The starting design is a nanobody (VHH) modelled against a PspA/IM30 family protein, on a largely helical surface with adjoining loop residues. Both chains are numbered sequentially, not by an antibody scheme.

Target sequence: MFGFIFGWGRKIRKLRKKWDRLREKALKKNEPLKSTILVKMDQIENNLRTLEERRSIARVERARLAKEIEIDLEGVKAMVKTKDEEFLQQQKVQTIRKQ

Starting nanobody: DVQLVESGGGLVQAGGSLRLSCAASGFTFSDYAMYWGRQAPGKGREWVSGIIDYSGKTAYASSVKGRFTISRDNAKNTLYLQMNNLKPEDTALYYCARISLSGGFELYWGQGTQVTVSS

Structure prediction before any mutation:
């Protein structure tokens, strides 16, 4: 039906809009978070471009990629809200502590 | 196991130069963005410089721009920091870090090499 066909198009457009808005916020950050977030956003954009070429992607793979983009955008959203000091003080992951 | 081993620190007079190295092992070095950070006594860790993407784009803290140069040699799995015109305020323990850009961005820091700049 019409809504089913355009449902993926609308979802992809919403992901692009969120990406655009988060990029505007990332550009206002200081280094190192500004450049680090923008690198991640370039990687997300590559995946977003792949979704935007929808004829070449099976429906299951399209859903998986859209979910990956959603998760990555939530990570970016958290990082644009993170203070530089908090980011820089984080420690190595558990493996080192538990050895 | 992931290892980051910094070297090249030492005692140097103000205005002098040092070149720091960070030997990386246990991961595919060329796949990761890399930072230099530093920690002066009694202070939190501060970012110094980074090679931030796979194309080799670099960025610097304003306090070191024009004096420090970050570089990497992917064939040798080594990150470098050339430090020129050193000042007493550059005195710190210098660390390299690998940055995972998956999820919420994870930093993996080395153990550090001491740089002491005398007046």
């Amino acid at each position: 039906m019409f809504g089913f066909i355009f449902g993926w198009g609308r979802k992809i457009r919403k992901l692009r809009k969120k990406w655009d808005r988060l990029r505007e916020k990332a550009l206002k950050k200081n280094e190192p978070l500004k450049s680090t977030i923008l690198v991640k956003m370039d990687q997300i954009e590559n995946n977003l471009r792949t979704l935007e070429e929808r004829r070449s992607i099976a429906r299951v793979e399209r859903a998986r990629l859209a979910k990956e983009i959603e998760i990555d955008l939530e990570g970016v959203k958290a990082m644009v809200k993170t203070k530089d000091e908090e980011f820089l003080q984080q420690q190595k992951v558990q493996t080192i502590r538990k050895q | 196991d992931v290892q980051l081993v910094e070297s090249g620190g030492g005692l140097v007079q103000a205005g002098g130069s040092l070149r720091l190295s960070c030997a990386a092992s246990g991961f595919t070095f060329s796949d990761y963005a890399m930072y230099w950070g530093r920690q002066a006594p009694g202070k939190g860790r501060e970012w110094v410089s980074g090679i931030i993407d796979y194309s080799g784009k670099t960025a610097y803290a304003s306090s070191v721009k024009g004096r420090f140069t970050i570089s990497r040699d992917n064939a040798k799995n080594t990150l470098y920091l050339q430090m020129n015109n050193l000042k007493p305020e550059d005195t710190a323990l210098y660390y390299c870090a690998r940055i995972s850009l998956s999820g919420g961005f994870e930093l993996y820091w080395g153990q550090g090499t001491q740089v002491t700049v005398s007046s």

The nanobody's CDR3 sets Phe105 against target Thr36, Ile37, Lys40, Met79 and Phe87, with its Leu101 and Leu107 also touching the target. Its Tyr35, in CDR1, hydrogen-bonds to target Thr36, and its Ile52 and Asp53, in CDR2, meet target Val39. Framework residues Arg45, Trp47 and Trp109 engage the target around Leu88 to Gln90.

All structures and binding outcomes here are computed predictions, with no measured affinities behind them. Each mutant is made from the running best and compared with it.

## Phenylalanine at 107

Mutating leucine 107 to phenylalanine gives a mutant that ranks worse. The CDR3 leucine rests against target Phe87 and Leu88, whereas the mutant cannot be placed reliably on the target. A larger, rigid ring may fit this hydrophobic patch less well.

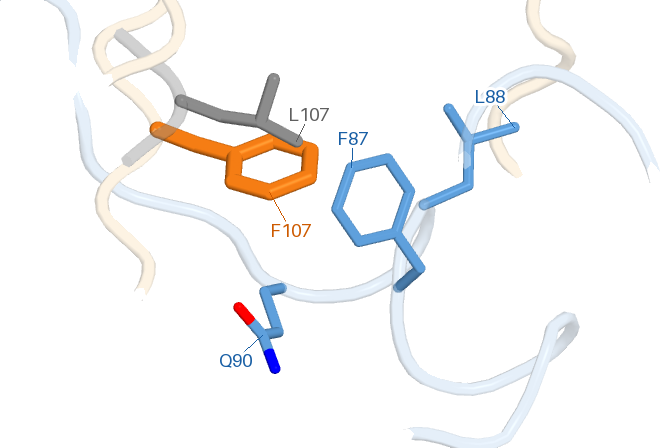
Leucine 107 to phenylalanine beside target Phe87, Leu88 and Gln90, with the old side chain gray, the new one orange and the target's residues blue. These views use one predicted model apiece and draw its polar contacts as dashes; the text goes by what most predictions agree on, which may be fewer bonds.

## Serine at 54

Tyrosine 54 to serine leaves the ranking about the same. The CDR2 tyrosine only grazes target Gln43, and serine finds no lasting partner. Binder Leu101 also loses its contact with target Val39, at no evident cost. Tyrosine stays.

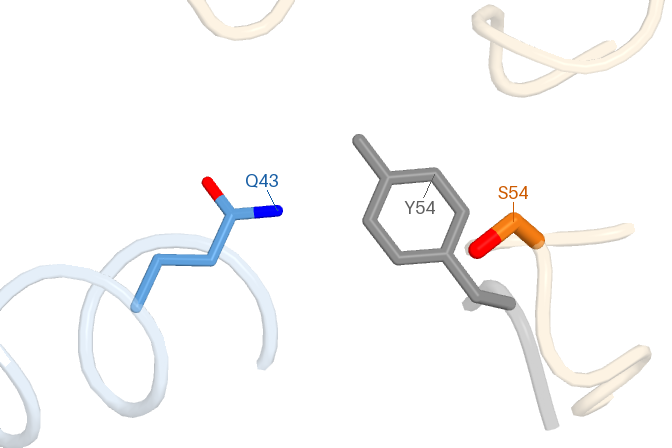
Tyrosine 54 to serine, near target Gln43.

## Glutamine at 106

With glutamate 106 to glutamine, predicted binding is essentially unchanged. The CDR3 glutamate brushes target Gln90, and glutamine brushes Lys92 as well. The charge seems to matter little in this design, and the mutation is not kept.

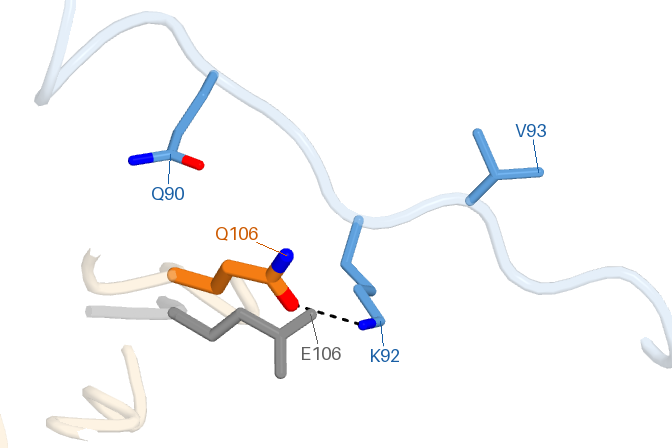
Glutamate 106 to glutamine, with target Gln90, Lys92 and Val93.

## Threonine at 52

Isoleucine 52 to threonine ranks far worse. Isoleucine lies across Ser35 and Val39 on a target helix, while the mutant has no dependable binding geometry. Threonine is similarly branched but smaller and polar, so it probably covers this surface poorly.

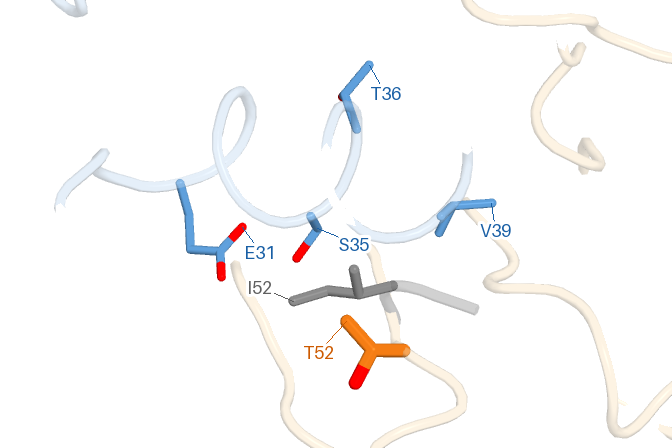
Isoleucine 52 to threonine, with target Glu31, Ser35, Thr36 and Val39.

## Serine at 53

Changing aspartate 53 to serine makes little difference to the ranking. Aspartate leans on target Val39, which the shorter serine scarcely reaches. A carboxylate presumably gains little from a hydrophobic neighbour, and the running best is unchanged.

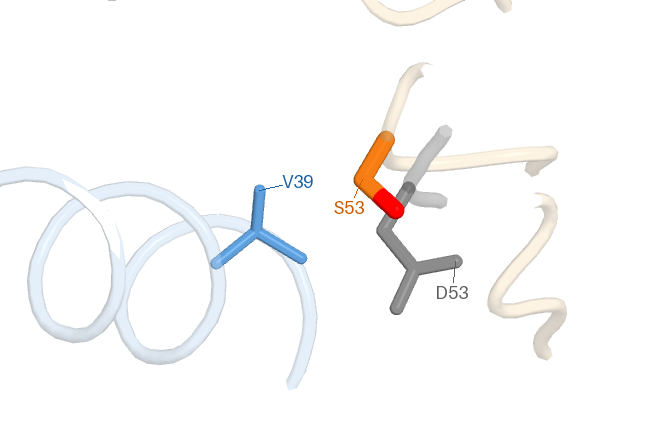
Aspartate 53 to serine, beside target Val39.

## Arginine at 54

Tyrosine 54 to arginine ranks about level with the running best and is not adopted. The faint contact with target Gln43 gives way to nothing persistent. As with serine, this suggests a tolerant position in the starting design.

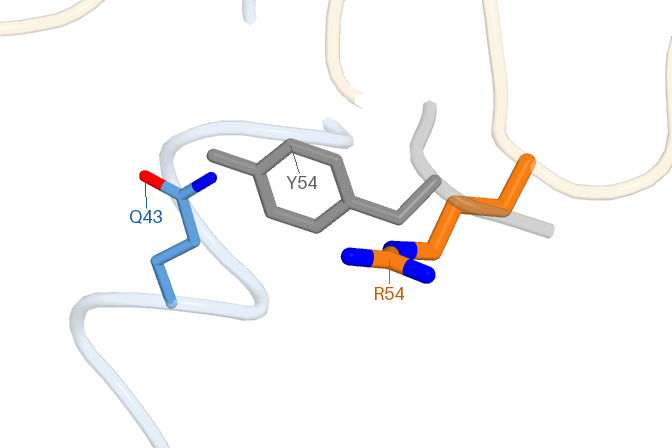
Tyrosine 54 to arginine, near target Gln43.

## Glutamine at 52

The isoleucine 52 to glutamine mutant is predicted to bind more weakly. No trustworthy arrangement replaces the packing against target Ser35 and Val39. Glutamine costs less than threonine, but both results suggest a preference for a nonpolar side chain.

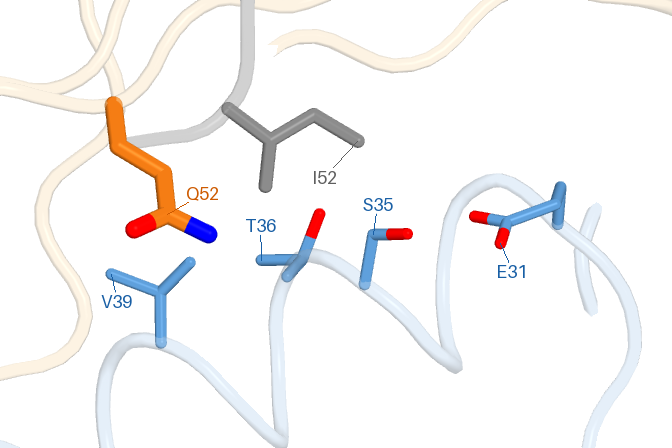
Isoleucine 52 to glutamine, with target Glu31, Ser35, Thr36 and Val39.

## Proline at 105 and serine at 106

Together, phenylalanine 105 to proline and glutamate 106 to serine rank far worse. The phenylalanine spans target Thr36, Ile37, Lys40, Met79 and Phe87, the glutamate only skims Gln90, and the mutant's placement is uncertain. Losing the ring while constraining the CDR3 backbone is a plausible cause, although neither mutation is tested alone.

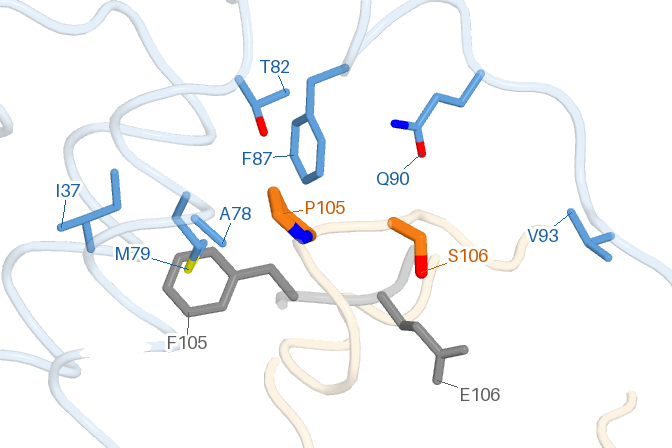
Phenylalanine 105 to proline and glutamate 106 to serine, among target residues including Ile37, Met79, Phe87 and Gln90.

## Leucine at 33

Alanine 33 to leucine yields a mutant predicted to bind more tightly, which becomes the running best. The CDR1 alanine has no stable contact, whereas leucine reaches target Val39, probably extending the hydrophobic interface. Binder Tyr54 also settles against that valine, and binder Trp109 gains a hydrogen bond to the backbone of target Leu88, although binder Tyr35 loses contact with target Phe87.

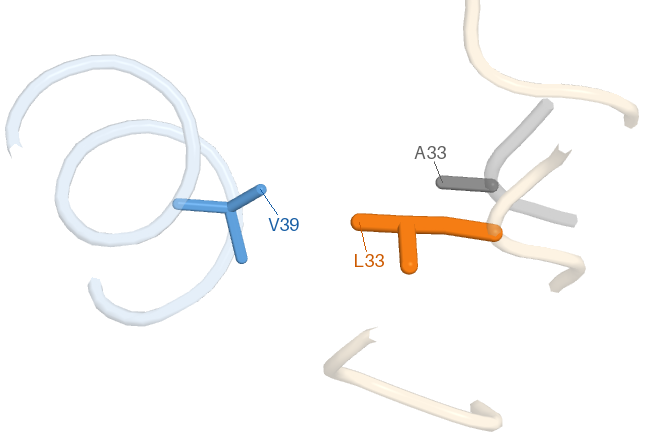
Alanine 33 to leucine, beside target Val39.

## Leucine at 29

Phenylalanine 29 to leucine ranks better and is carried forward. Neither side chain at this CDR1 position steadily touches the target. Elsewhere, binder Leu33, Tyr35 and Tyr108 gain contacts with target Thr36, Leu88 and Ile96, respectively. The effect appears indirect, perhaps through a shift in the loop.

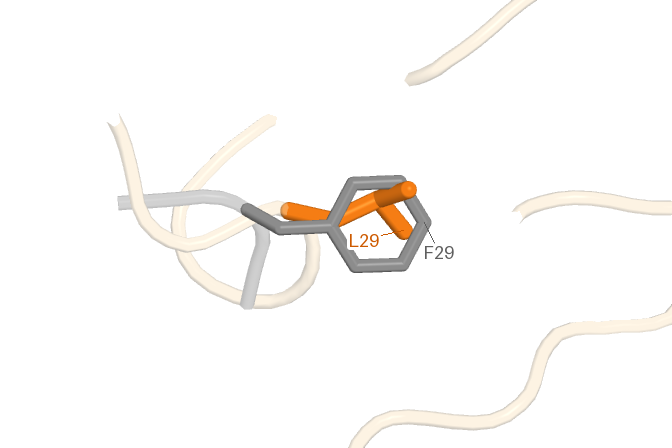
Phenylalanine 29 to leucine, with no target residue near enough to draw.

## Tyrosine at 52

Weaker binding is predicted for isoleucine 52 to tyrosine. Both side chains touch target Ser35 in this background, while binder Tyr108 loses target Ile96. The local contacts do not explain the decline, though the bulky, partly polar ring may fit less well.

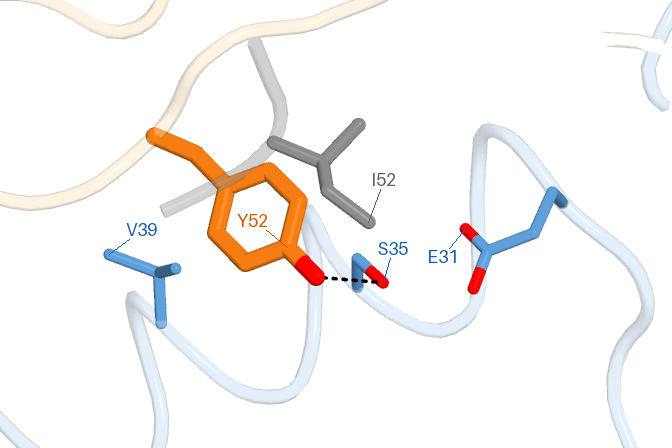
Isoleucine 52 to tyrosine, with target Glu31, Ser35 and Val39.

## Glutamate at 53 and tyrosine at 99

Combining aspartate 53 to glutamate with isoleucine 99 to tyrosine ranks far worse. The original residues lightly touch target Val39 and Thr36, respectively, and the mutant gives no reliable complex. Tyrosine might crowd the base of CDR3, but its effect cannot be separated from that of glutamate.

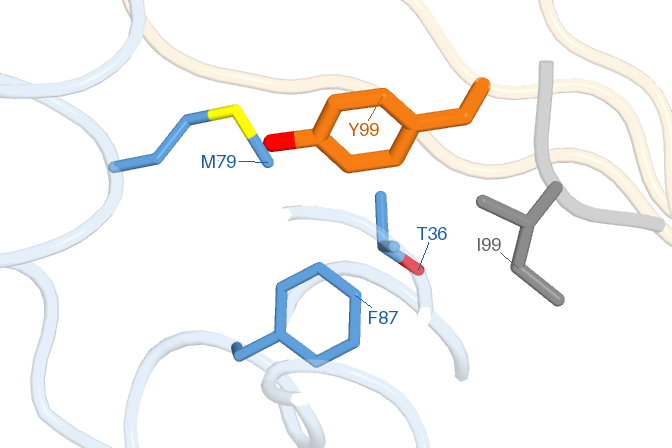
Isoleucine 99 to tyrosine, with target Thr36, Met79 and Phe87.

## Glutamine at 101

The leucine 101 to glutamine mutant is predicted to bind far more weakly. Leucine nestles against target Val39 and Lys40, and its backbone hydrogen-bonds to that lysine. Glutamine instead bonds to the backbone of target Thr36, and binder Leu33, Tyr35 and Phe105 each lose some packing. Even with a new bond from the binder's Leu107 backbone to target Gln90, polar contacts apparently cannot replace the hydrophobic ones.

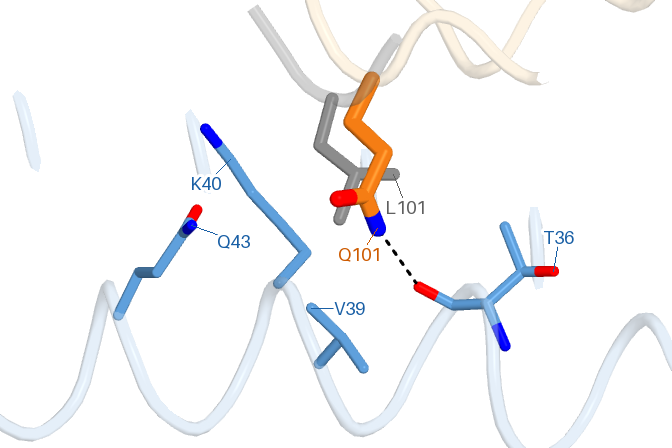
Leucine 101 to glutamine, with target Thr36, Val39, Lys40 and Gln43.

## Alanine at 35

Tyrosine 35 to alanine ranks far worse. The tyrosine contacts target Pro32, Phe87 and Leu88 and hydrogen-bonds to Thr36, and alanine keeps none of this. CDR3 contacts shift too: binder Ile99 and Leu101 gain packing against target Thr36, while Leu101 loses its packing against target Lys40. Removing the ring probably leaves a gap that these shifts cannot fill.

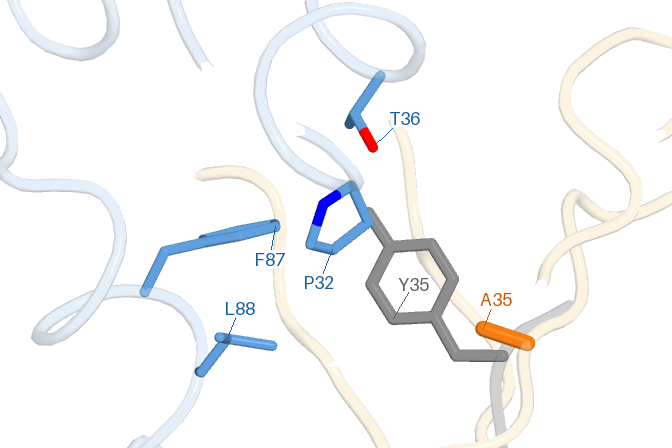
Tyrosine 35 to alanine, with target Pro32, Thr36, Phe87 and Leu88.

## Valine at 99 and aspartate at 100

Isoleucine 99 to valine with serine 100 to aspartate is predicted to bind more tightly, and both mutations join the running best. Valine, like isoleucine, only grazes target Thr36, and position 100 has no regular partner before or after. Binder Arg45 loses its backbone hydrogen bond to target Gln89, and binder Tyr108 leaves target Ile96. These contacts do not explain the gain, and neither mutation can be credited alone.

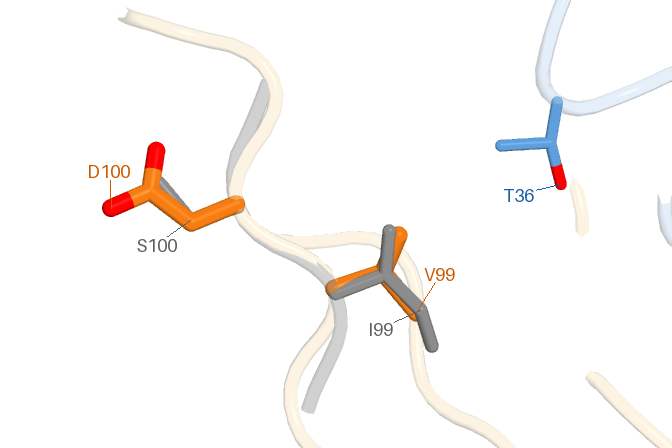
Isoleucine 99 to valine and serine 100 to aspartate, near target Thr36.

## Histidine at 107

With leucine 107 to histidine, the design ranks far worse. Leucine sits against target Phe87 and Leu88 while its backbone hydrogen-bonds to target Gln90 and Lys92; histidine retains only the Phe87 contact. Binder Arg45 gains hydrogen bonding to target Gln89, but binder Tyr35 loses its bond to target Thr36. As with phenylalanine, a flat ring seems a poor substitute, and polarity may add to the cost.

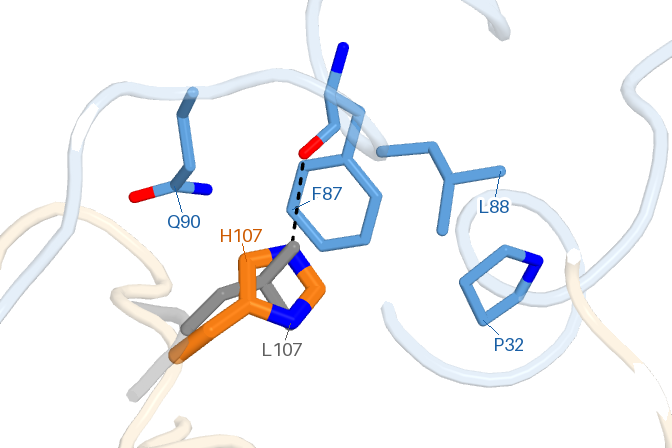
Leucine 107 to histidine, with target Pro32, Phe87, Leu88 and Gln90.

## The final design and the target's preferences

The best design overall ranks far better than the start. It carries phenylalanine 29 to leucine, alanine 33 to leucine, isoleucine 99 to valine and serine 100 to aspartate.

Final nanobody: DVQLVESGGGLVQAGGSLRLSCAASGFTLSDYLMYWGRQAPGKGREWVSGIIDYSGKTAYASSVKGRFTISRDNAKNTLYLQMNNLKPEDTALYYCARVDLSGGFELYWGQGTQVTVSS

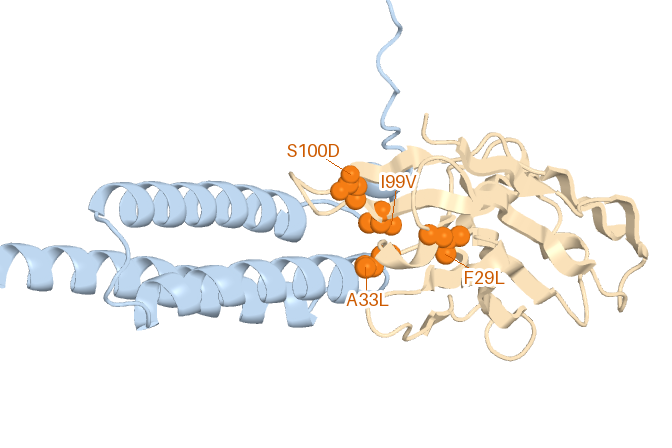
The final complex, with the target pale blue, the binder pale orange and side chains that differ from the start as orange spheres.

The predictions favor a binder that covers the target's helical surface around Pro32, Thr36, Val39, Phe87 and Leu88 with hydrophobic side chains, and hydrogen-bonds along its loop from Gln90 to Lys92. On the binder, this means tyrosine at 35, isoleucine at 52, leucine at 33, 101 and 107, and probably phenylalanine at 105. Framework Trp47 and Trp109 add packing but are untested. Binder Leu29 and the Val99 and Asp100 pair are favored despite little direct contact.

Binder positions 53, 54 and 106 tolerate the single mutations tried in the starting design. That freedom may not persist in the final model, where Tyr54 hydrogen-bonds to target Gln43 and Glu106 forms a salt bridge with target Lys92. The predictions disfavor polar side chains at binder positions 52 and 101, rings at 52 and 107, and truncation at 35. Proline at 105 and tyrosine at 99 also look unfavorable, though each is seen only alongside another mutation.